# Designing a nanobody against a putative transcriptional regulator

The target is a putative transcriptional regulator from Hyphomicrobiales.

Target sequence: MADHDWEADPRPFSECLKAWVAERGWTRNQAAAELRVPRSTYDKWCDGGKCDREASLRRLMTLIDRAGP

Starting nanobody, numbered sequentially along its chain: EVQLLESGGGLVQPGGSLRLSCAASGRTSSIYKMGWFRQAPGKGREFVATIRWDGDNTYYGDSVKGRFTISRDNSKNTAYLQMNSLRAEDTAVYYCAALVNPRYLIRREKYYDYWGQGTQVTVSS

The two are predicted to dock like this:
């Protein structure tokens, strides 16, 4: 969703990440490439594993959404 | 520049089927996804479906999932929308649209850079 505040979203990070990626129509391979992380790291985050970068990624996702056309 | 031309619209009875085509020309290598939106009278444009132009990944709006299928033919630079089990609420002008920037939202019309002129689909008994 454009202009969504991912930093304020109460859902677990895995749910927010998958929703954000789905809004762009990316495969897991493409999402990992765009976030510049290994595919295995991205899969771990999607599956509910711990993400030490959660706060910074929520901010990045919000900024990318707000950088519209 | 990319030019898009829709065809295949028409009048069909409820429960019927129709196949729309979107032929792309010009700088088609710039297309990342090709999609379909529709606009019923008095409403905004609603996302219908999109497909990755150089792959098979497809995405659908909730109202059409299971009934519509988007596809493409690389040799013809053409995307297709197969519409099955048509209902009165599917009546709309259907627009083909091309998305260039892979980071843009696929479900919002403002992010699609090129648009066809539209083709009317009417579902009526």
């Amino acid at each position: 969703m454009a202009d969504h505040d991912w930093e304020a979203d109460p859902r677990p990070f895995s749910e927010c990440l998958k929703a954000w990626v789905a809004e762009r129509g990316w495969t897991r391979n493409q999402a990992a490439a765009e976030l510049r992380v290994p595919r295995s790291t991205y899969d771990k985050w999607c599956d509910g594993g711990k993400c030490d970068r959660e706060a910074s990624l929520r901010r990045l996702m919000t900024l990318i959404d707000r950088a519209g056309p | 520049e990319v030019q898009l031309l829709e065809s295949g619209g028409g009048l069909v009875q409820p429960g019927g089927s129709l196949r729309l085509s979107c032929a792309a020309s010009g700088r088609t290598s710039s297309i990342y996804k090709m999609g379909w939106f529709r606009q019923a009278p008095g409403k905004g444009r609603e996302f219908v479906a999109t497909i990755r132009w150089d792959g098979d990944n497809t995405y659908y709006g909730d109202s059409v999932k299971g009934r519509f299928t988007i596809s493409r033919d690389n040799s013809k630079n053409t995307a297709y929308l197969q519409m099955n089990s048509l209902r009165a609420e599917d009546t709309a002008v259907y627009y083909c649209a091309a998305l260039v920037n892979p980071r843009y939202l696929i479900r919002r019309e403002k992010y699609y850079d090129y648009w066809g002129q539209g083709t009317q689909v009417t579902v009526s008994s």

All structures and binding outcomes here are computational predictions, and none has been measured.

## The target's G25 loop and C-terminal tail

What happens when the binder's CDR1 takes the edits Y32W and K33Y?

Result: Predicted binding is reduced. In the starting design, Y32 hydrogen-bonds to target Q30, while K33 lies against target G25 and hydrogen-bonds to its backbone. The variant cannot be placed reliably on the target, and the effects of the two edits cannot be separated.

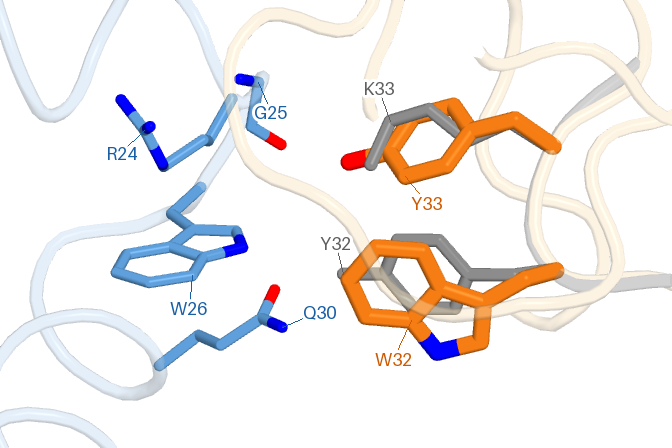
Y32W and K33Y are overlaid on the earlier pose near target G25 and Q30, with old side chains gray, new ones orange and target residues blue. The close-ups each come from a single predicted structure, whose polar contacts are dashed; a bond that most other predictions lack is treated as absent in the text.

How does the binder respond to a smaller ring in CDR3, Y111H?

Result: The edit is predicted to be advantageous. Tyrosine rests against G68 and P69 at the target's C terminus, whereas histidine keeps only P69, so the contacts do not explain the gain. This variant becomes the template, the design on which further edits are made.

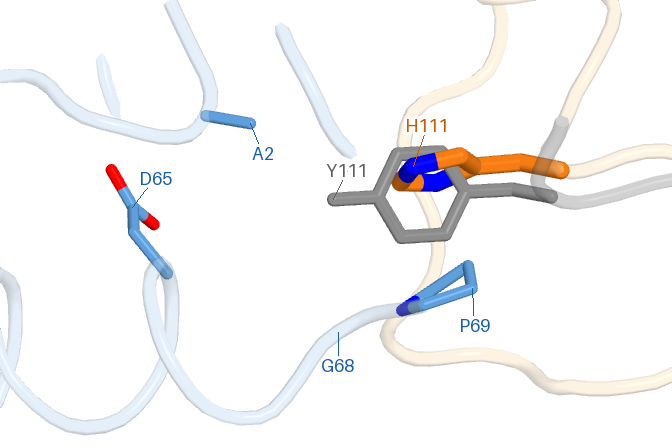
Y111H is shown near target D65, G68 and P69.

## CDR3 and the surface around target E23, E34 and P69

What if two CDR3 arginines are replaced through R103S and R108L?

Result: Predicted affinity is far lower. Binder R103 forms a salt bridge with target E34, leans on target W26 and hydrogen-bonds through its backbone to target R24. Binder R108 only grazes target M1 and A2. Losing R103 seems the likelier cause, but the edits come together and the variant has no dependable modelled position.

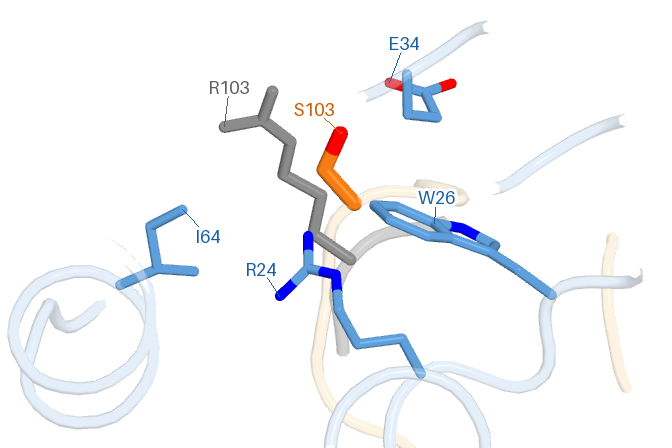
R103S is shown with target R24, W26, E34 and I64.

How do the neighboring CDR3 edits R103Y and Y104D fare?

Result: The pair is predicted to be highly damaging. It removes both the charge that pairs with target E34 and the ring that covers target G68 and P69. Either loss could matter, and how the variant would sit is uncertain.

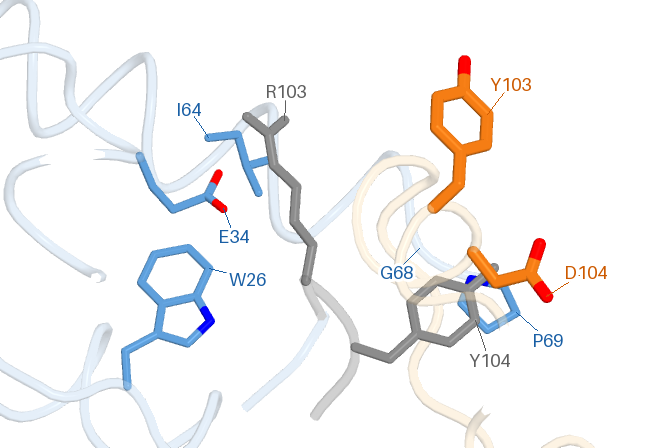
R103Y and Y104D are overlaid on the earlier pose near target W26, E34, G68 and P69.

Does removing a CDR3 charge with K110N make a difference?

Result: Predicted binding is essentially unchanged, and the template keeps K110. Lysine and asparagine both merely brush target P69, which suggests a peripheral position.

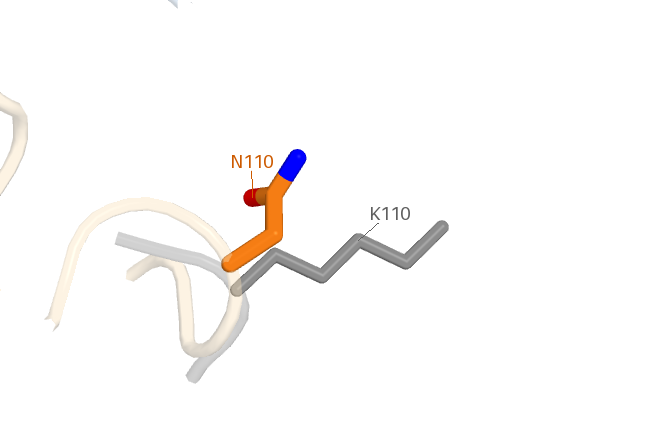
K110N is shown with no target residue close enough to draw.

What comes of combining L105K and K110E in CDR3?

Result: Together they are predicted to boost binding greatly, and both enter the template. Binder L105 sits against target A2, E23 and R24. Lysine keeps the E23 contact and forms salt bridges with E23 and D65, both in target helices. Binder E110 remains at the fringe of target P69, so charge pairing at 105 is the probable explanation, though this trial does not isolate it.

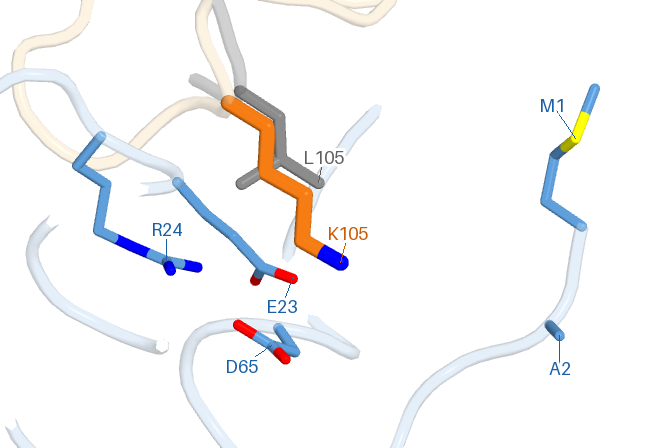
L105K is shown with target A2, E23, R24 and D65.

What does R103Y do alone in this template?

Result: It is computed to be strongly unfavorable. Tyrosine preserves the backbone hydrogen bond to target R24 and the contacts with target W26 and I64. It also meets target E34, but with a hydrogen bond in place of the salt bridge. A neutral donor appears to be a poor substitute for a positive charge beside this carboxylate.

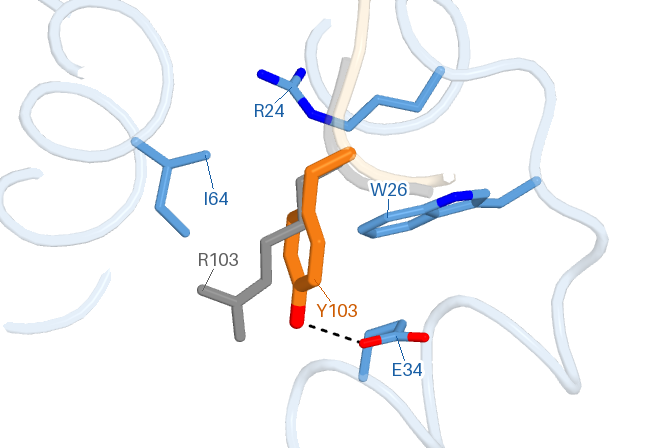
R103Y is shown among target R24, W26, E34 and I64.

And what about R108M, farther along CDR3?

Result: This edit is predicted to be tolerated, though it is not carried forward. Arginine and methionine each make only glancing contact with target M1, so the charge seems to contribute little in this template.

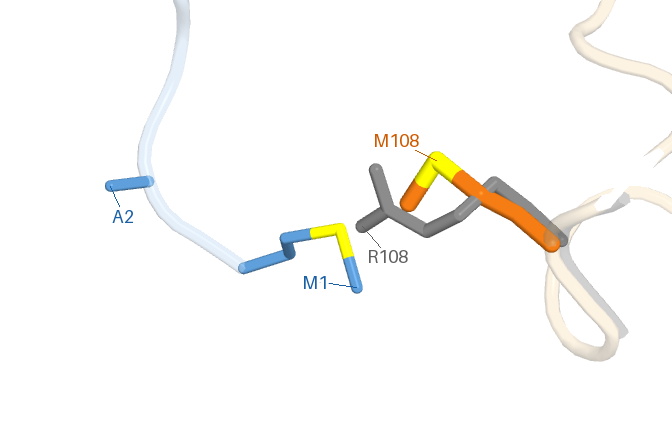
R108M is shown near target M1 and A2.

What follows when Y104V puts a small, branched side chain in CDR3?

Result: Predicted binding is sharply reduced. The tyrosine ring lies against target G68 and P69, while the valine variant yields no trustworthy arrangement. Glycine and proline often pair well with a broad aromatic face, which valine probably cannot imitate.

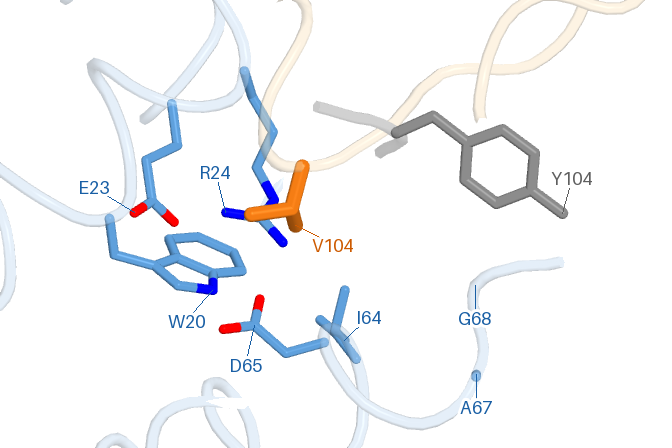
Y104V is overlaid on the earlier pose near target R24, I64, D65, A67 and G68.

How do two aromatic swaps behave, Y59W in CDR2 and Y104F in CDR3?

Result: They are predicted to diminish binding. Binder W59 still touches target G25 but loses tyrosine's hydrogen bond to its backbone, while F104 retains contact with target G68 and P69. The lost bond is a plausible cause, although a cost from Y104F cannot be excluded.

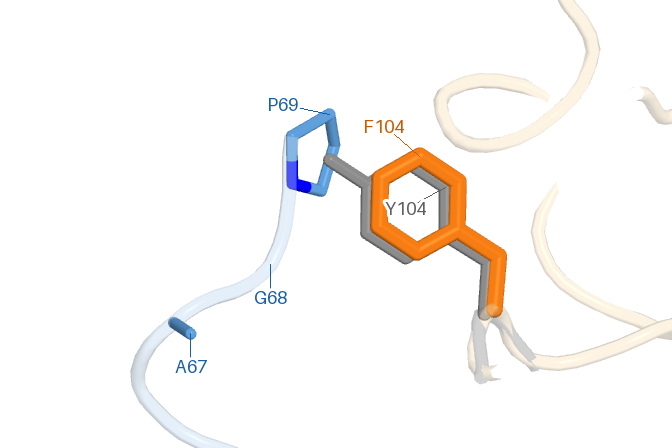
Y104F is shown beside target A67, G68 and P69.

What is the effect of adding a charge to CDR3 with P102R?

Result: Predicted affinity is about the same, so proline stays. Both residues hydrogen-bond through their backbone to target W26, and arginine adds a salt bridge to target E34. Perhaps that adds little because binder R103 already pairs with E34, or perhaps losing proline's rigidity offsets it.

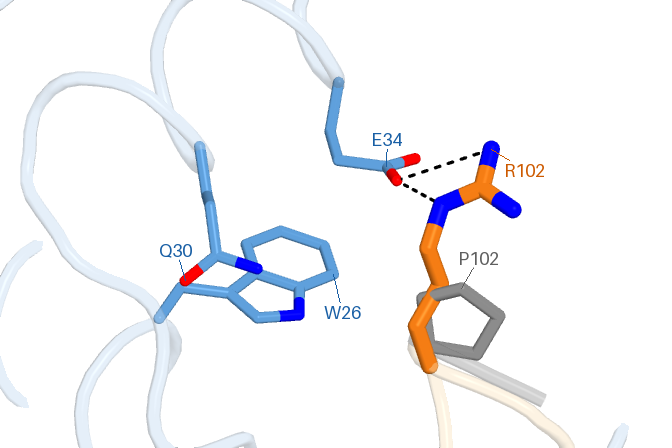
P102R is shown with target W26, Q30 and E34.

What if CDR3 takes Y104W together with R108L?

Result: The combination is predicted to be tolerated, and the template stays as it is. Tryptophan covers target G68 and P69 as tyrosine does, consistent with a preference for a large ring. Leucine gives up arginine's faint contact with target M1.

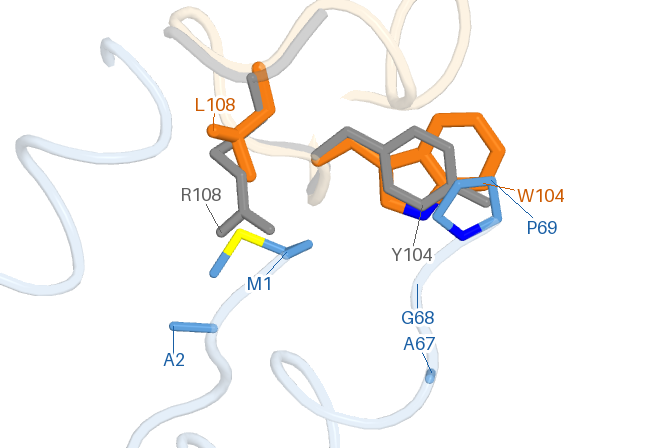
Y104W and R108L are shown with target M1, A2, G68 and P69.

How does R103Y fare alongside R108K?

Result: Predicted affinity is much lower. Binder Y103 again trades the salt bridge to target E34 for a hydrogen bond, and K108 makes no lasting contact with the target. The outcome resembles that of R103Y alone, so that edit is probably enough to account for it.

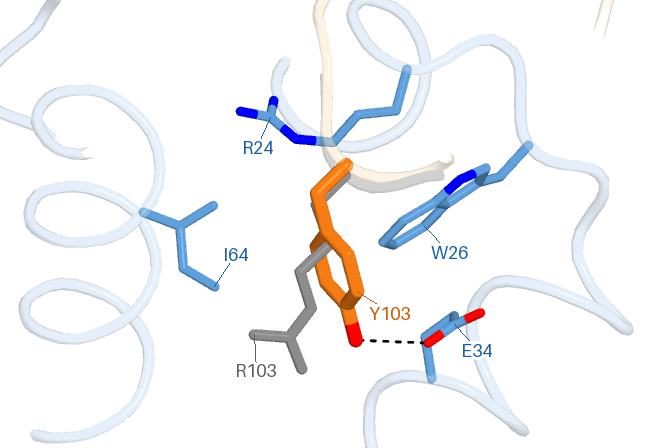
R103Y is shown beside target R24, W26, E34 and I64.

What does a smaller, more polar ring do in Y104H?

Result: The edit is computed to be unfavorable. Histidine reaches target P69 but loses tyrosine's contact with target G68. Taken with the valine and tryptophan trials, this suggests that binder position 104 needs a ring wide enough to span both.

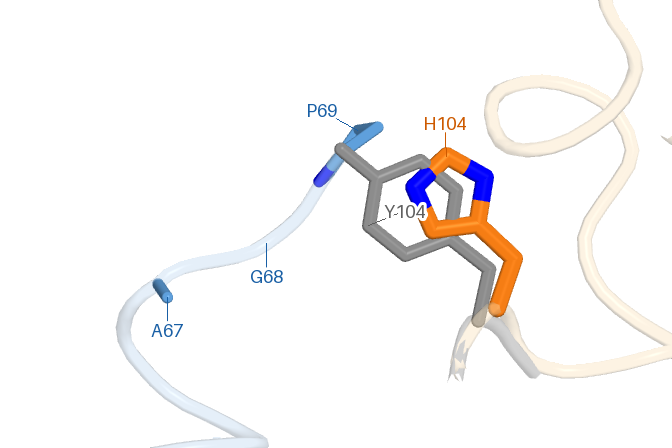
Y104H is shown with target A67, G68 and P69.

## CDR1 and CDR2 beside target G25 and Q30

What happens when K33A shortens a CDR1 side chain?

Result: It is predicted to be severely damaging. Lysine rests on target G25 and hydrogen-bonds to the backbone of target R24 and G25, whereas alanine has no persistent contact. Binder Y32 picks up hydrogen bonds to both backbones, and binder R52 to that of G25, but these apparently cannot replace lysine's long reach and charged donor.

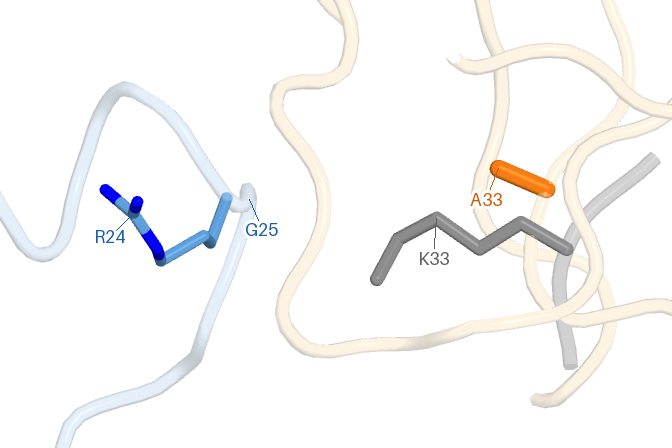
K33A is shown next to target R24 and G25.

How does the CDR2 edit R52Q compare with the template?

Result: Predicted binding is improved, and Q52 joins the template. Arginine and glutamine both hydrogen-bond to target Q30, so the contacts leave the gain unexplained. One possibility is that a shorter, neutral amide serves this uncharged partner at a lower cost in lost hydration and flexibility.

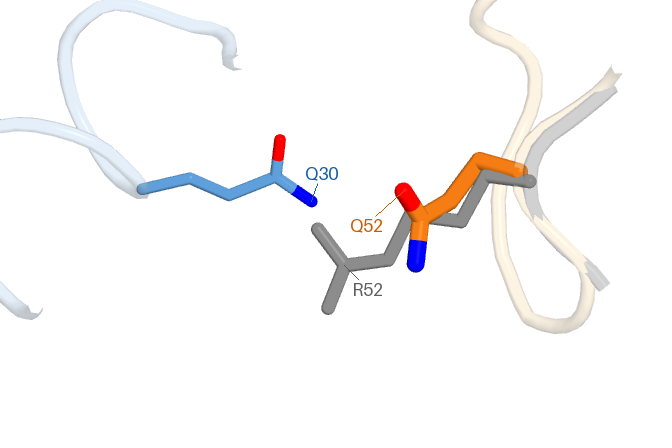
R52Q is shown with target Q30.

## CDR3 at the acidic patch and its rim

What does K105L do, restoring the original leucine while E110 stays?

Result: It is predicted to diminish binding greatly. In this template, binder K105 forms salt bridges with target D3, E23 and D65. Leucine nestles against target M1, A2, E23 and R24 but cannot pair with the acids. This single edit isolates the value of lysine and supports crediting it for the earlier joint gain.

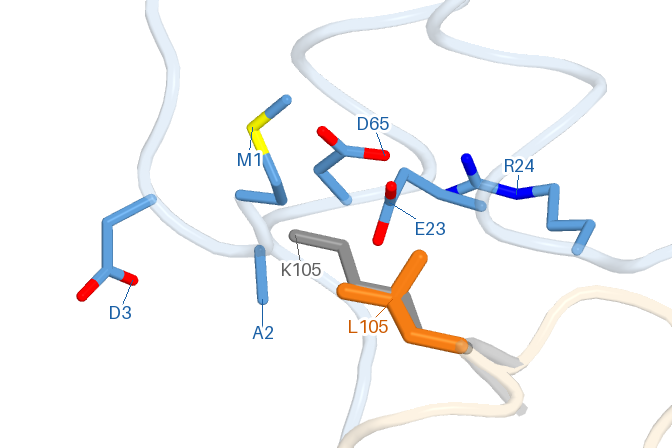
K105L is shown among target M1, A2, D3, E23, R24 and D65.

Does shortening the acidic side chain with E110D matter?

Result: The edit is computed to be roughly neutral, and E110 is retained. Both acids only skim target P69, as lysine and asparagine do at this position.

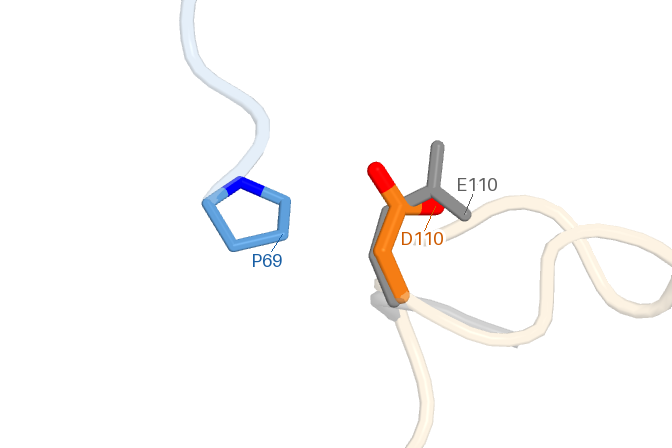
E110D is shown near target P69.

## The interface as a whole

The best design carries R52Q, L105K, K110E and Y111H. Its predicted affinity is far higher than that of the starting nanobody, and its interface is modelled with confidence.

Final sequence: EVQLLESGGGLVQPGGSLRLSCAASGRTSSIYKMGWFRQAPGKGREFVATIQWDGDNTYYGDSVKGRFTISRDNSKNTAYLQMNSLRAEDTAVYYCAALVNPRYKIRREEHYDYWGQGTQVTVSS

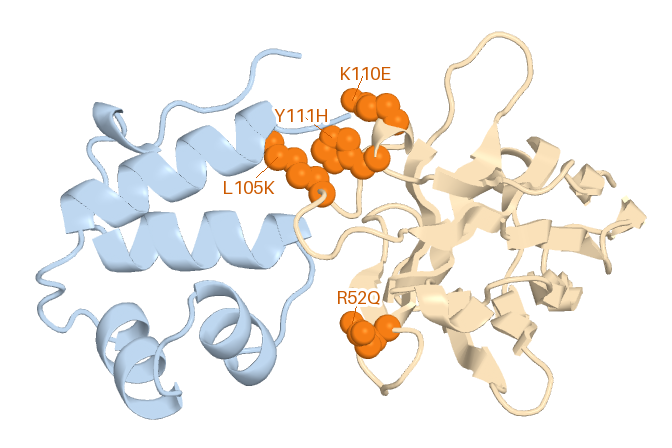
The final complex is shown with the target pale blue, the binder pale orange and the side chains that differ from the start as orange spheres.

The predictions favor positive charge at two places in the binder's CDR3: K105 among target D3, E23 and D65, and R103 beside target E34 and W26. Between them, position 104 suits a broad ring, tyrosine or apparently tryptophan, over target G68 and P69. The backbones of binder P102, R103 and I106 add hydrogen bonds to target W26, R24 and E23, respectively.

Elsewhere, the models favor donors to the target's G25 backbone, from binder K33 and probably Y59. They prefer glutamine to arginine at binder position 52, facing target Q30, and histidine to tyrosine at 111, beside target P69. Binder positions 108 and 110 appear permissive, although R108 forms a salt bridge with target D3 in the final model.

The edits to avoid, by these predictions, are those that remove the charge at binder position 103 or 105, shrink the ring at 104 or truncate K33. An added salt bridge, as with P102R, does not by itself promise higher predicted affinity.